A binder for this site on the HTH cro/C1-type domain-containing protein had to grip a surface with little hydrophobic area to bury. Lysines and arginines lay among glutamates, glutamines and serines, so a charge that suited one neighbor could repel the next. The structures and binding effects described here, however plausible, were computed and not measured.

Target sequence: MENKMVEYRKKLGLSQEKLAEKLGVSRQTIISIEKGKYDPSLPLAFEIAKTFQTTIEHVFIYEGKEEEEKG

Starting minibinder, 90 residues: SSKKARRKARRVARFRRKMAEKAPEAVEQANYDAVIKIADSIFEEIKKEVLAEEEDEEEEEIIIALDDQVNEVLDELIAEVEERRKELAQ

Modelled complex:
Amino acid sequence: MENKMVEYRKKLGLSQEKLAEKLGVSRQTIISIEKGKYDPSLPLAFEIAKTFQTTIEHVFIYEGKEEEEKG
Amino acid sequence: SSKKARRKARRVARFRRKMAEKAPEAVEQANYDAVIKIADSIFEEIKKEVLAEEEDEEEEEIIIALDDQVNEVLDELIAEVEERRKELAQ
Repeated sequence: MENKMVEYRKKLGLSQEKLAEKLGVSRQTIISIEKGKYDPSLPLAFEIAKTFQTTIEHVFIYEGKEEEEKG
Repeated sequence: SSKKARRKARRVARFRRKMAEKAPEAVEQANYDAVIKIADSIFEEIKKEVLAEEEDEEEEEIIIALDDQVNEVLDELIAEVEERRKELAQ
């Protein structure tokens, strides 16, 4: 999932490690999220947004197309 | 300062050399997790050197520059892993 993790983290002056400590996850988890190889759980996404003092939608870019509702 | 810039460049160059040395096998095996683990392991090795050799606020700037380099190298290698996965699926 495309995201602005690096942008927000750097605005706060945080290394990947310090962000990981604040969120209670491994540094590898932060790297994987930043690279779009791991989507955080909903609780973790809220924690990330809270840490960045913004909303989930500002951090994580979901480019979902309109869902077709066909029964 | 230029002394600070040279310190950052030295650590970034070392990170890239070690990635070039250690990452090819993981890329050949199309293993995203291994590539990320190798990058993190090399980062931690260089961070220990920085903490032992550098002082104060300069350490943090160098560490942040290493984070940036981790991300740049991983963008390159993940693209290579994706290509390798396509080859292996044939």

The binder met the target with its second and third helices. Each step was made on the baseline, the best design up to that point, and compared with it. Swapped residues are always the binder's, and the partners they touch are the target's.

The first step was D67E+N71K, in helix 3. D67 had formed salt bridges with target R9 and R27, while N71 had hydrogen-bonded to Q16, E34 and K35. Predicted affinity fell. The variant could not be placed reliably, but a lysine beside target K35 may have been repelled.

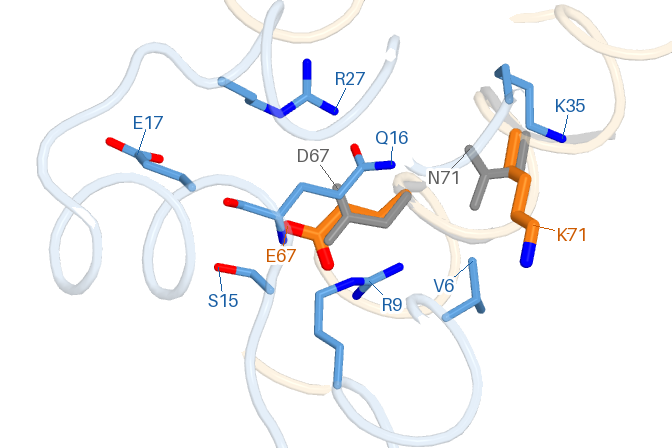
D67E+N71K overlaid on the baseline pose near target R9, Q16, R27 and K35, with old side chains gray, new ones orange and target residues blue. These views use one predicted model apiece and draw its polar contacts as dashes; a bond that most other predictions lack is treated as absent in the text.

In Y32D+K37N+E60W, Y32 had rested against target K37, the binder's own K37 had grazed Q28, and E60 had brushed G13, S15 and K18. The calculation disfavored the combination. No dependable pose emerged, so the loss of tyrosine packing was only one possible cause.

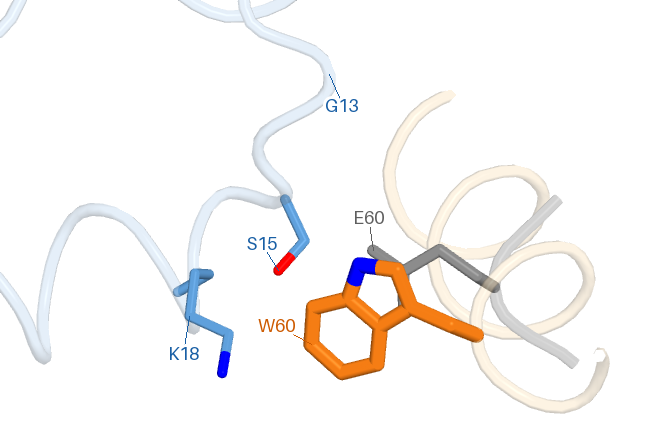
E60W beside target G13, S15 and K18.

K47G+E60I replaced a helix 2 lysine that paired with target E17, along with the same lightly touching glutamate. This variant was predicted to bind more weakly. Its placement was uncertain, though glycine could not have kept the salt bridge and may have loosened the helix.

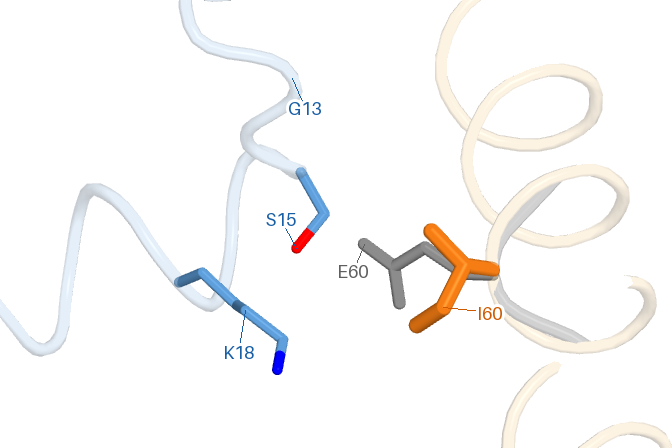
E60I overlaid on the baseline pose near target G13, S15 and K18.

Next came D67R+L74V, changing the aspartate between target R9 and R27 and a leucine that leaned on K35. The pair was expected to hurt. The new contacts could not be trusted, but an arginine facing two arginines would plausibly turn attraction into repulsion.

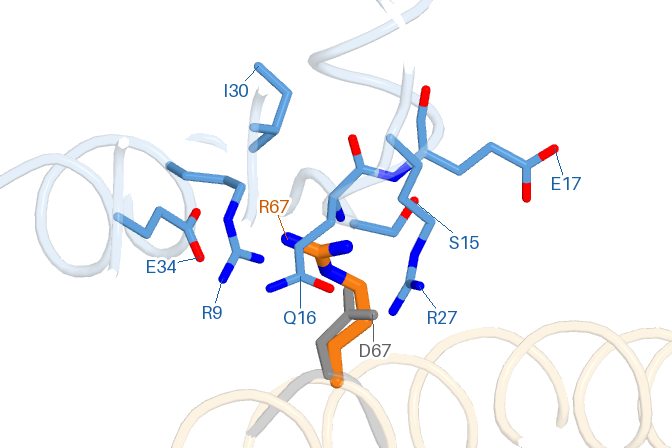
D67R overlaid on the baseline pose near target R9, Q16 and R27.

D33E+D67E+N71D altered D33, which had no lasting partner, the arginine-bound D67, and N71, with its hydrogen bonds to target Q16, E34 and K35. Predicted affinity rose sharply, and all three swaps entered the baseline.

D71 formed a salt bridge with target K35 and kept a hydrogen bond to Q16, despite lying near the like-charged E34. E67 gave up target R9 but held R27 and hydrogen-bonded to the backbone of both Q16 and E17. Binder Y32, I36 and K37 also gained contacts. The new charge pair and glutamate's longer reach probably contributed, although no swap was tested alone. Since D67E had also appeared beside N71K in a disfavored design, the accompanying swaps evidently mattered.

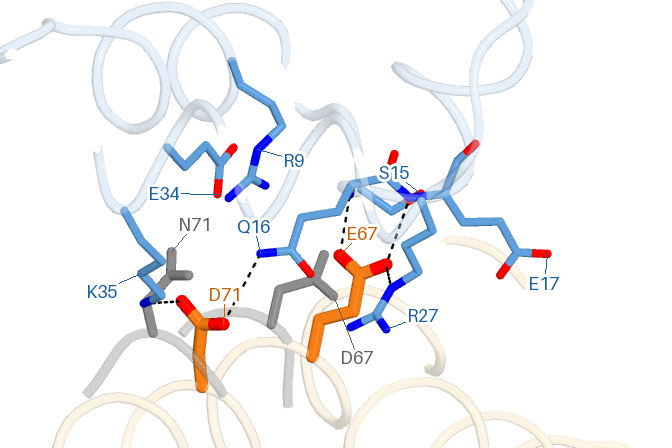
D67E+N71D among target R9, Q16, E17, R27, E34 and K35.

I36L+F43I exchanged two hydrophobic residues of helix 2: I36 had nestled against target Q28, I31 and S32, and F43 against R27. Predicted affinity was essentially unchanged, and the baseline stayed. L36 still touched I31 and S32, and I43 still covered R27, suggesting that these positions accepted some variation in nonpolar shape.

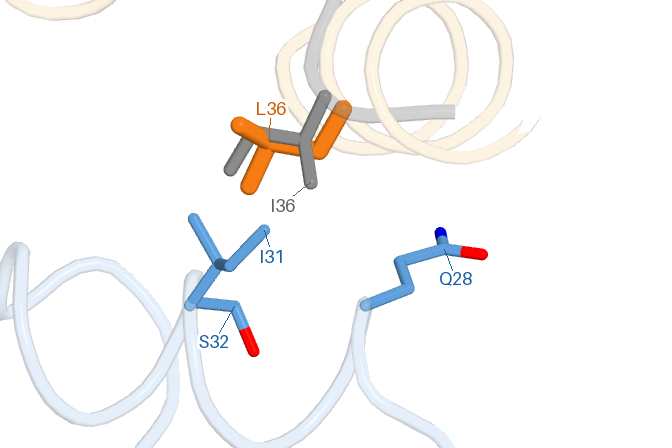
I36L against target Q28, I31 and S32.

Before the swaps D40N+I64L, D40 had a salt bridge to target R27 and a hydrogen bond to Q28, and I64 lay against L14 and S15. The variant was predicted to bind much more weakly. N40 offered R27 only a hydrogen bond, L64 scarcely reached S15, and binder E60 lost a hydrogen bond to that serine. Lost charge and looser packing could both have been responsible.

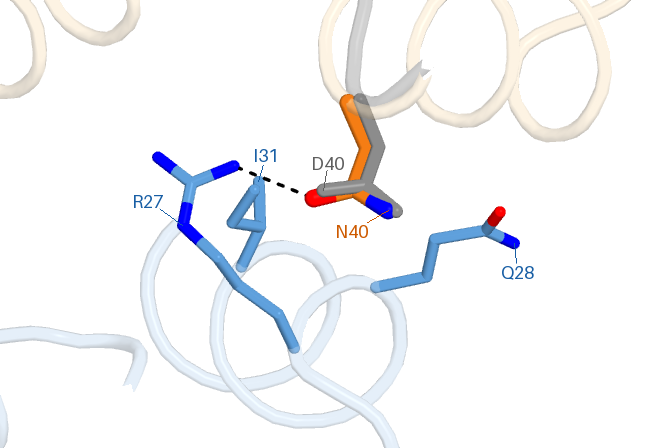
D40N beside target R27, Q28 and I31.

A39I+D71N enlarged an alanine with no steady partner and restored asparagine where D71 had engaged target Q16 and K35. The calculation strongly disfavored it. I39 found no partner either, and N71 only skimmed Q16 and K35. The missing salt bridge seemed the likelier cause, though isoleucine might have disturbed the binder's own packing.

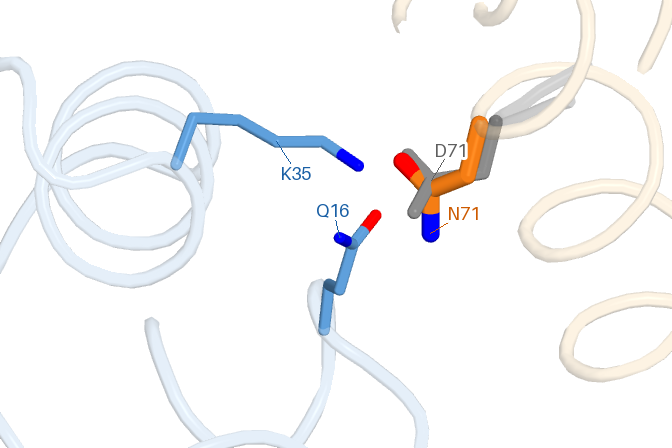
D71N beside target Q16 and K35.

F43W+L74F put larger side chains where F43 had covered target R27 and L74 now lightly touched I31 and K35. Predicted affinity dropped steeply. Added bulk may have crowded the interface, but there was no reliable structure to confirm this.

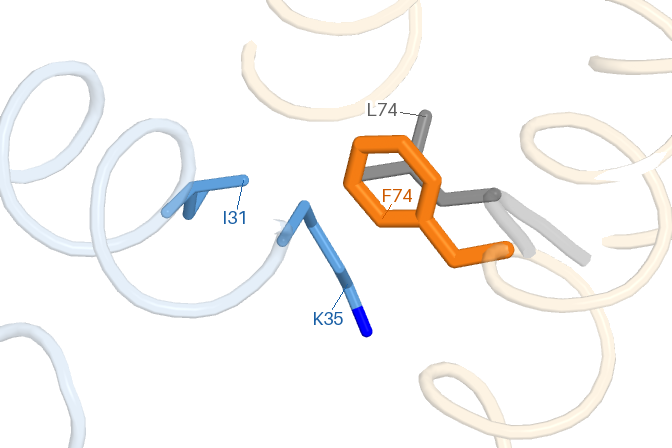
L74F near target I31 and K35.

E67K+D75H replaced two helix 3 acids, which had paired with target R27 and K35 respectively. These swaps were expected to hurt badly. The binding geometry was unresolved; removing two salt bridges and setting a lysine beside an arginine offered a likely explanation.

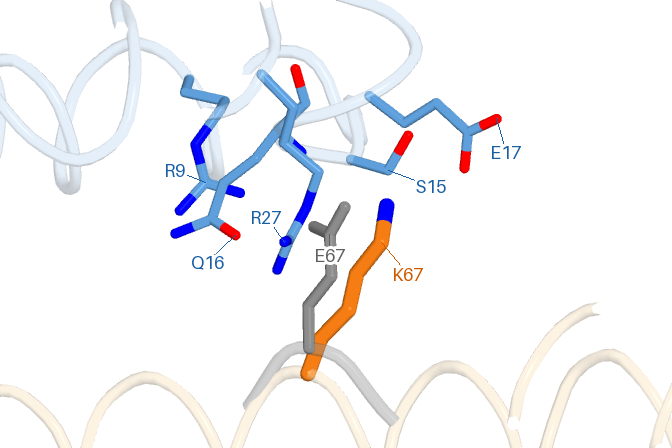
E67K overlaid on the baseline pose near target R9, E17 and R27.

With D40S+E67Q, both carboxylates that held target R27 became neutral polar groups. Predicted affinity was far lower. No convincing pose was found, which suggested that the ability to hydrogen-bond could not stand in for charge around this arginine.

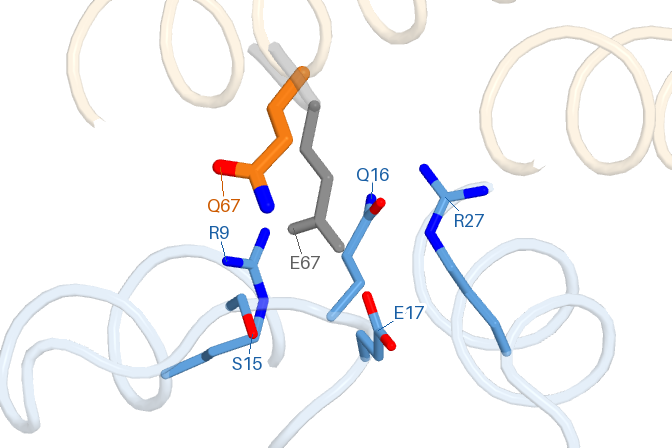
E67Q overlaid on the baseline pose near target Q16, E17 and R27.

F43Y+E67L added a hydroxyl to the ring lying on target R27 and replaced the glutamate that bound R27 and the Q16 and E17 backbone. The pair was heavily disfavored by the calculation. Its contacts remained uncertain, but leucine could supply neither the charge nor the hydrogen bonds, a plausible source of the loss.

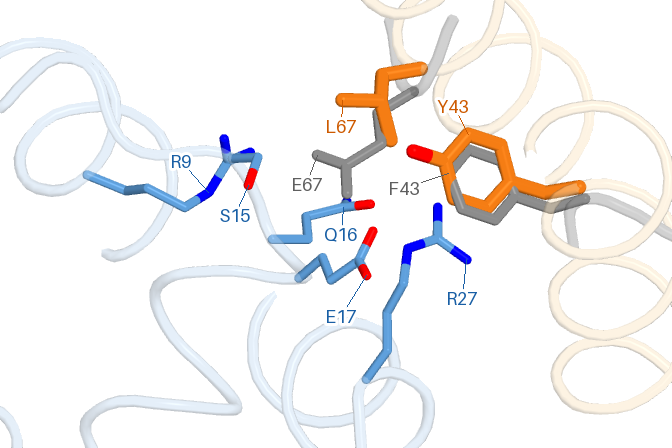
F43Y+E67L overlaid on the baseline pose near target Q16, E17 and R27.

In V70A+K86R, both in helix 3, V70 had only grazed target R27 and K86 had no regular partner. The design was predicted to bind more tightly and became the baseline. Neither new residue made steady contact, so the interface did not clearly explain the gain. Binder E67 no longer sat close to target E17, perhaps reflecting a small adjustment that eased repulsion.

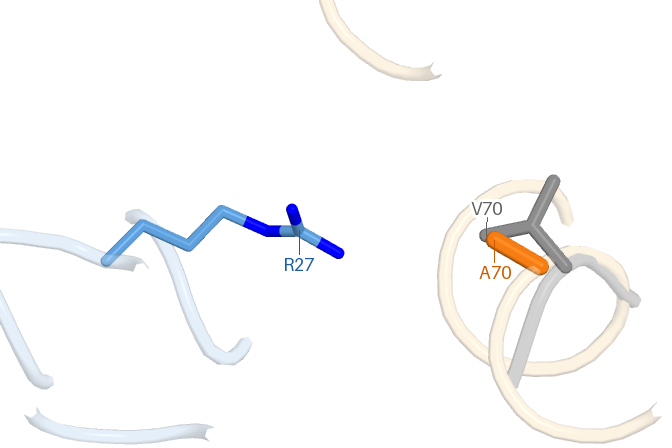
V70A near target R27.

I36H+K37H+E67D changed I36, which lay on target Q28, I31 and S32, and binder K37, which lay on Q28, and shortened the acid bound to R27 and the Q16 and E17 backbone. Predicted affinity fell a long way. Neither histidine held on to the target, and binder D40 lost its bonds to R27 and Q28. D67 kept R27 and Q16 but missed E17. A loosened helix 2 may have mattered as much as the shorter acid.

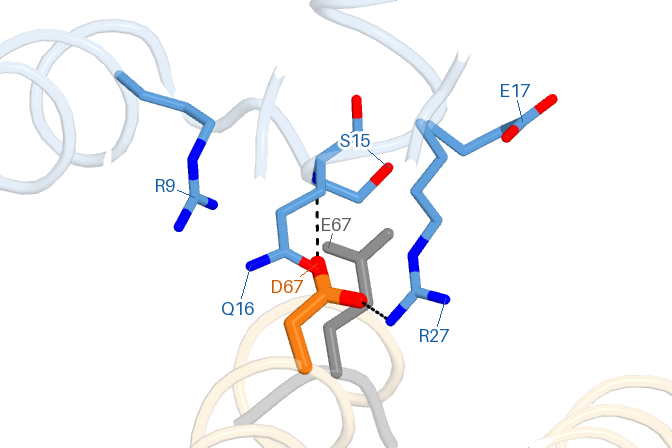
E67D among target S15, Q16, E17 and R27.

I63R+D71N replaced an isoleucine that had brushed target S15 and E17, and the aspartate paired with K35. Much weaker binding was predicted. R63 gained a salt bridge to E17, while N71 kept its hydrogen bond to Q16 but merely rested against K35. Both designs carrying D71N had now fared poorly with different companions, which pointed to the charge at 71 without proving its role.

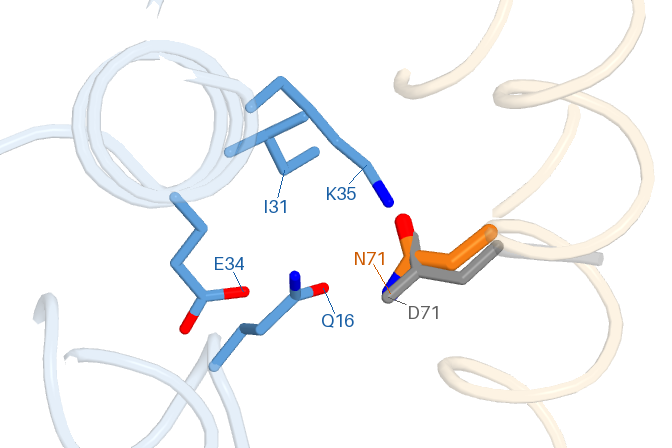
D71N near target Q16, E34 and K35.

I36L+E60D revisited the isoleucine on target Q28, I31 and S32 and shortened E60, which in this baseline hydrogen-bonded to S15 and its backbone. The calculation disfavored the result. L36 made only glancing contact, and D60 left S15 and just reached K18. Because I36L had been tolerated alongside F43I, the shorter acid was a reasonable suspect, though packing at 36 had loosened too.

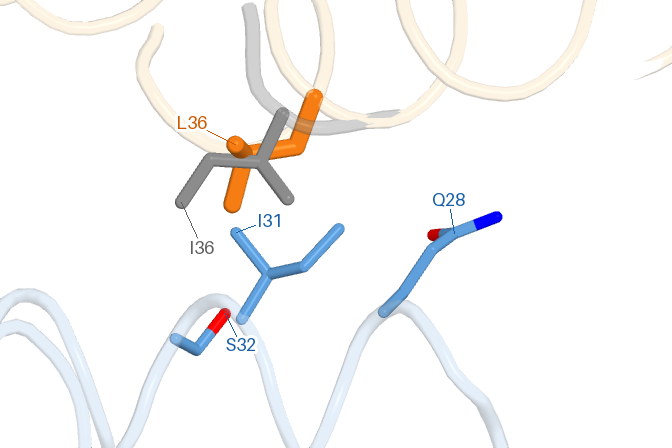
I36L beside target Q28, I31 and S32.

The best design overall carried D33E+D67E+V70A+N71D+K86R and was predicted to bind far more tightly than the start.

Final sequence: SSKKARRKARRVARFRRKMAEKAPEAVEQANYEAVIKIADSIFEEIKKEVLAEEEDEEEEEIIIALEDQADEVLDELIAEVEERRRELAQ

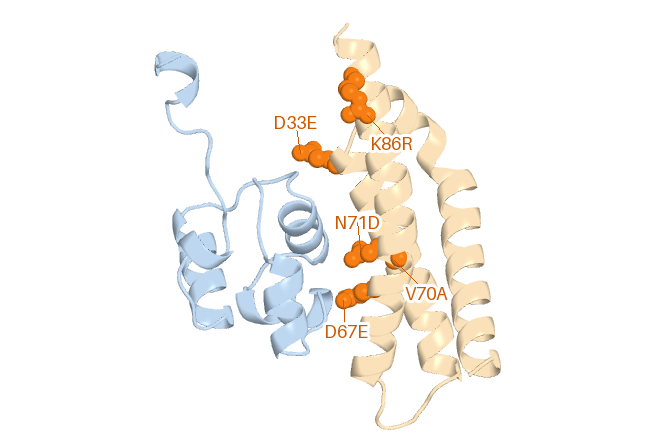
The final complex, with the target pale blue, the binder pale orange and side chains that differ from the start as orange spheres.

The predictions favored an acidic binder face matched to the target's basic residues. At its center, binder D40 and E67 shared target R27, with E67 also reaching the Q16 and E17 backbone, while binder D71 and D75 shared target K35. Around them, binder D68, E82 and K47 paired with target K10, K37 and E17 respectively, and binder E60 hydrogen-bonded to target S15. Packing came from binder Y32, I36, F43, I64 and I78, with moderately sized nonpolar side chains suiting 36 and 43. Alanine at 70 and arginine at 86 were favored together, for unclear reasons.

The disfavored designs put neutral or positive residues in place of the central acids, histidines at 36 and 37, larger aromatics at 43 and 74, or another residue in place of E60. Since every step combined swaps, these were patterns to avoid rather than verdicts on single residues, and the most consistent was the predicted cost of removing negative charge opposite target R27 and K35.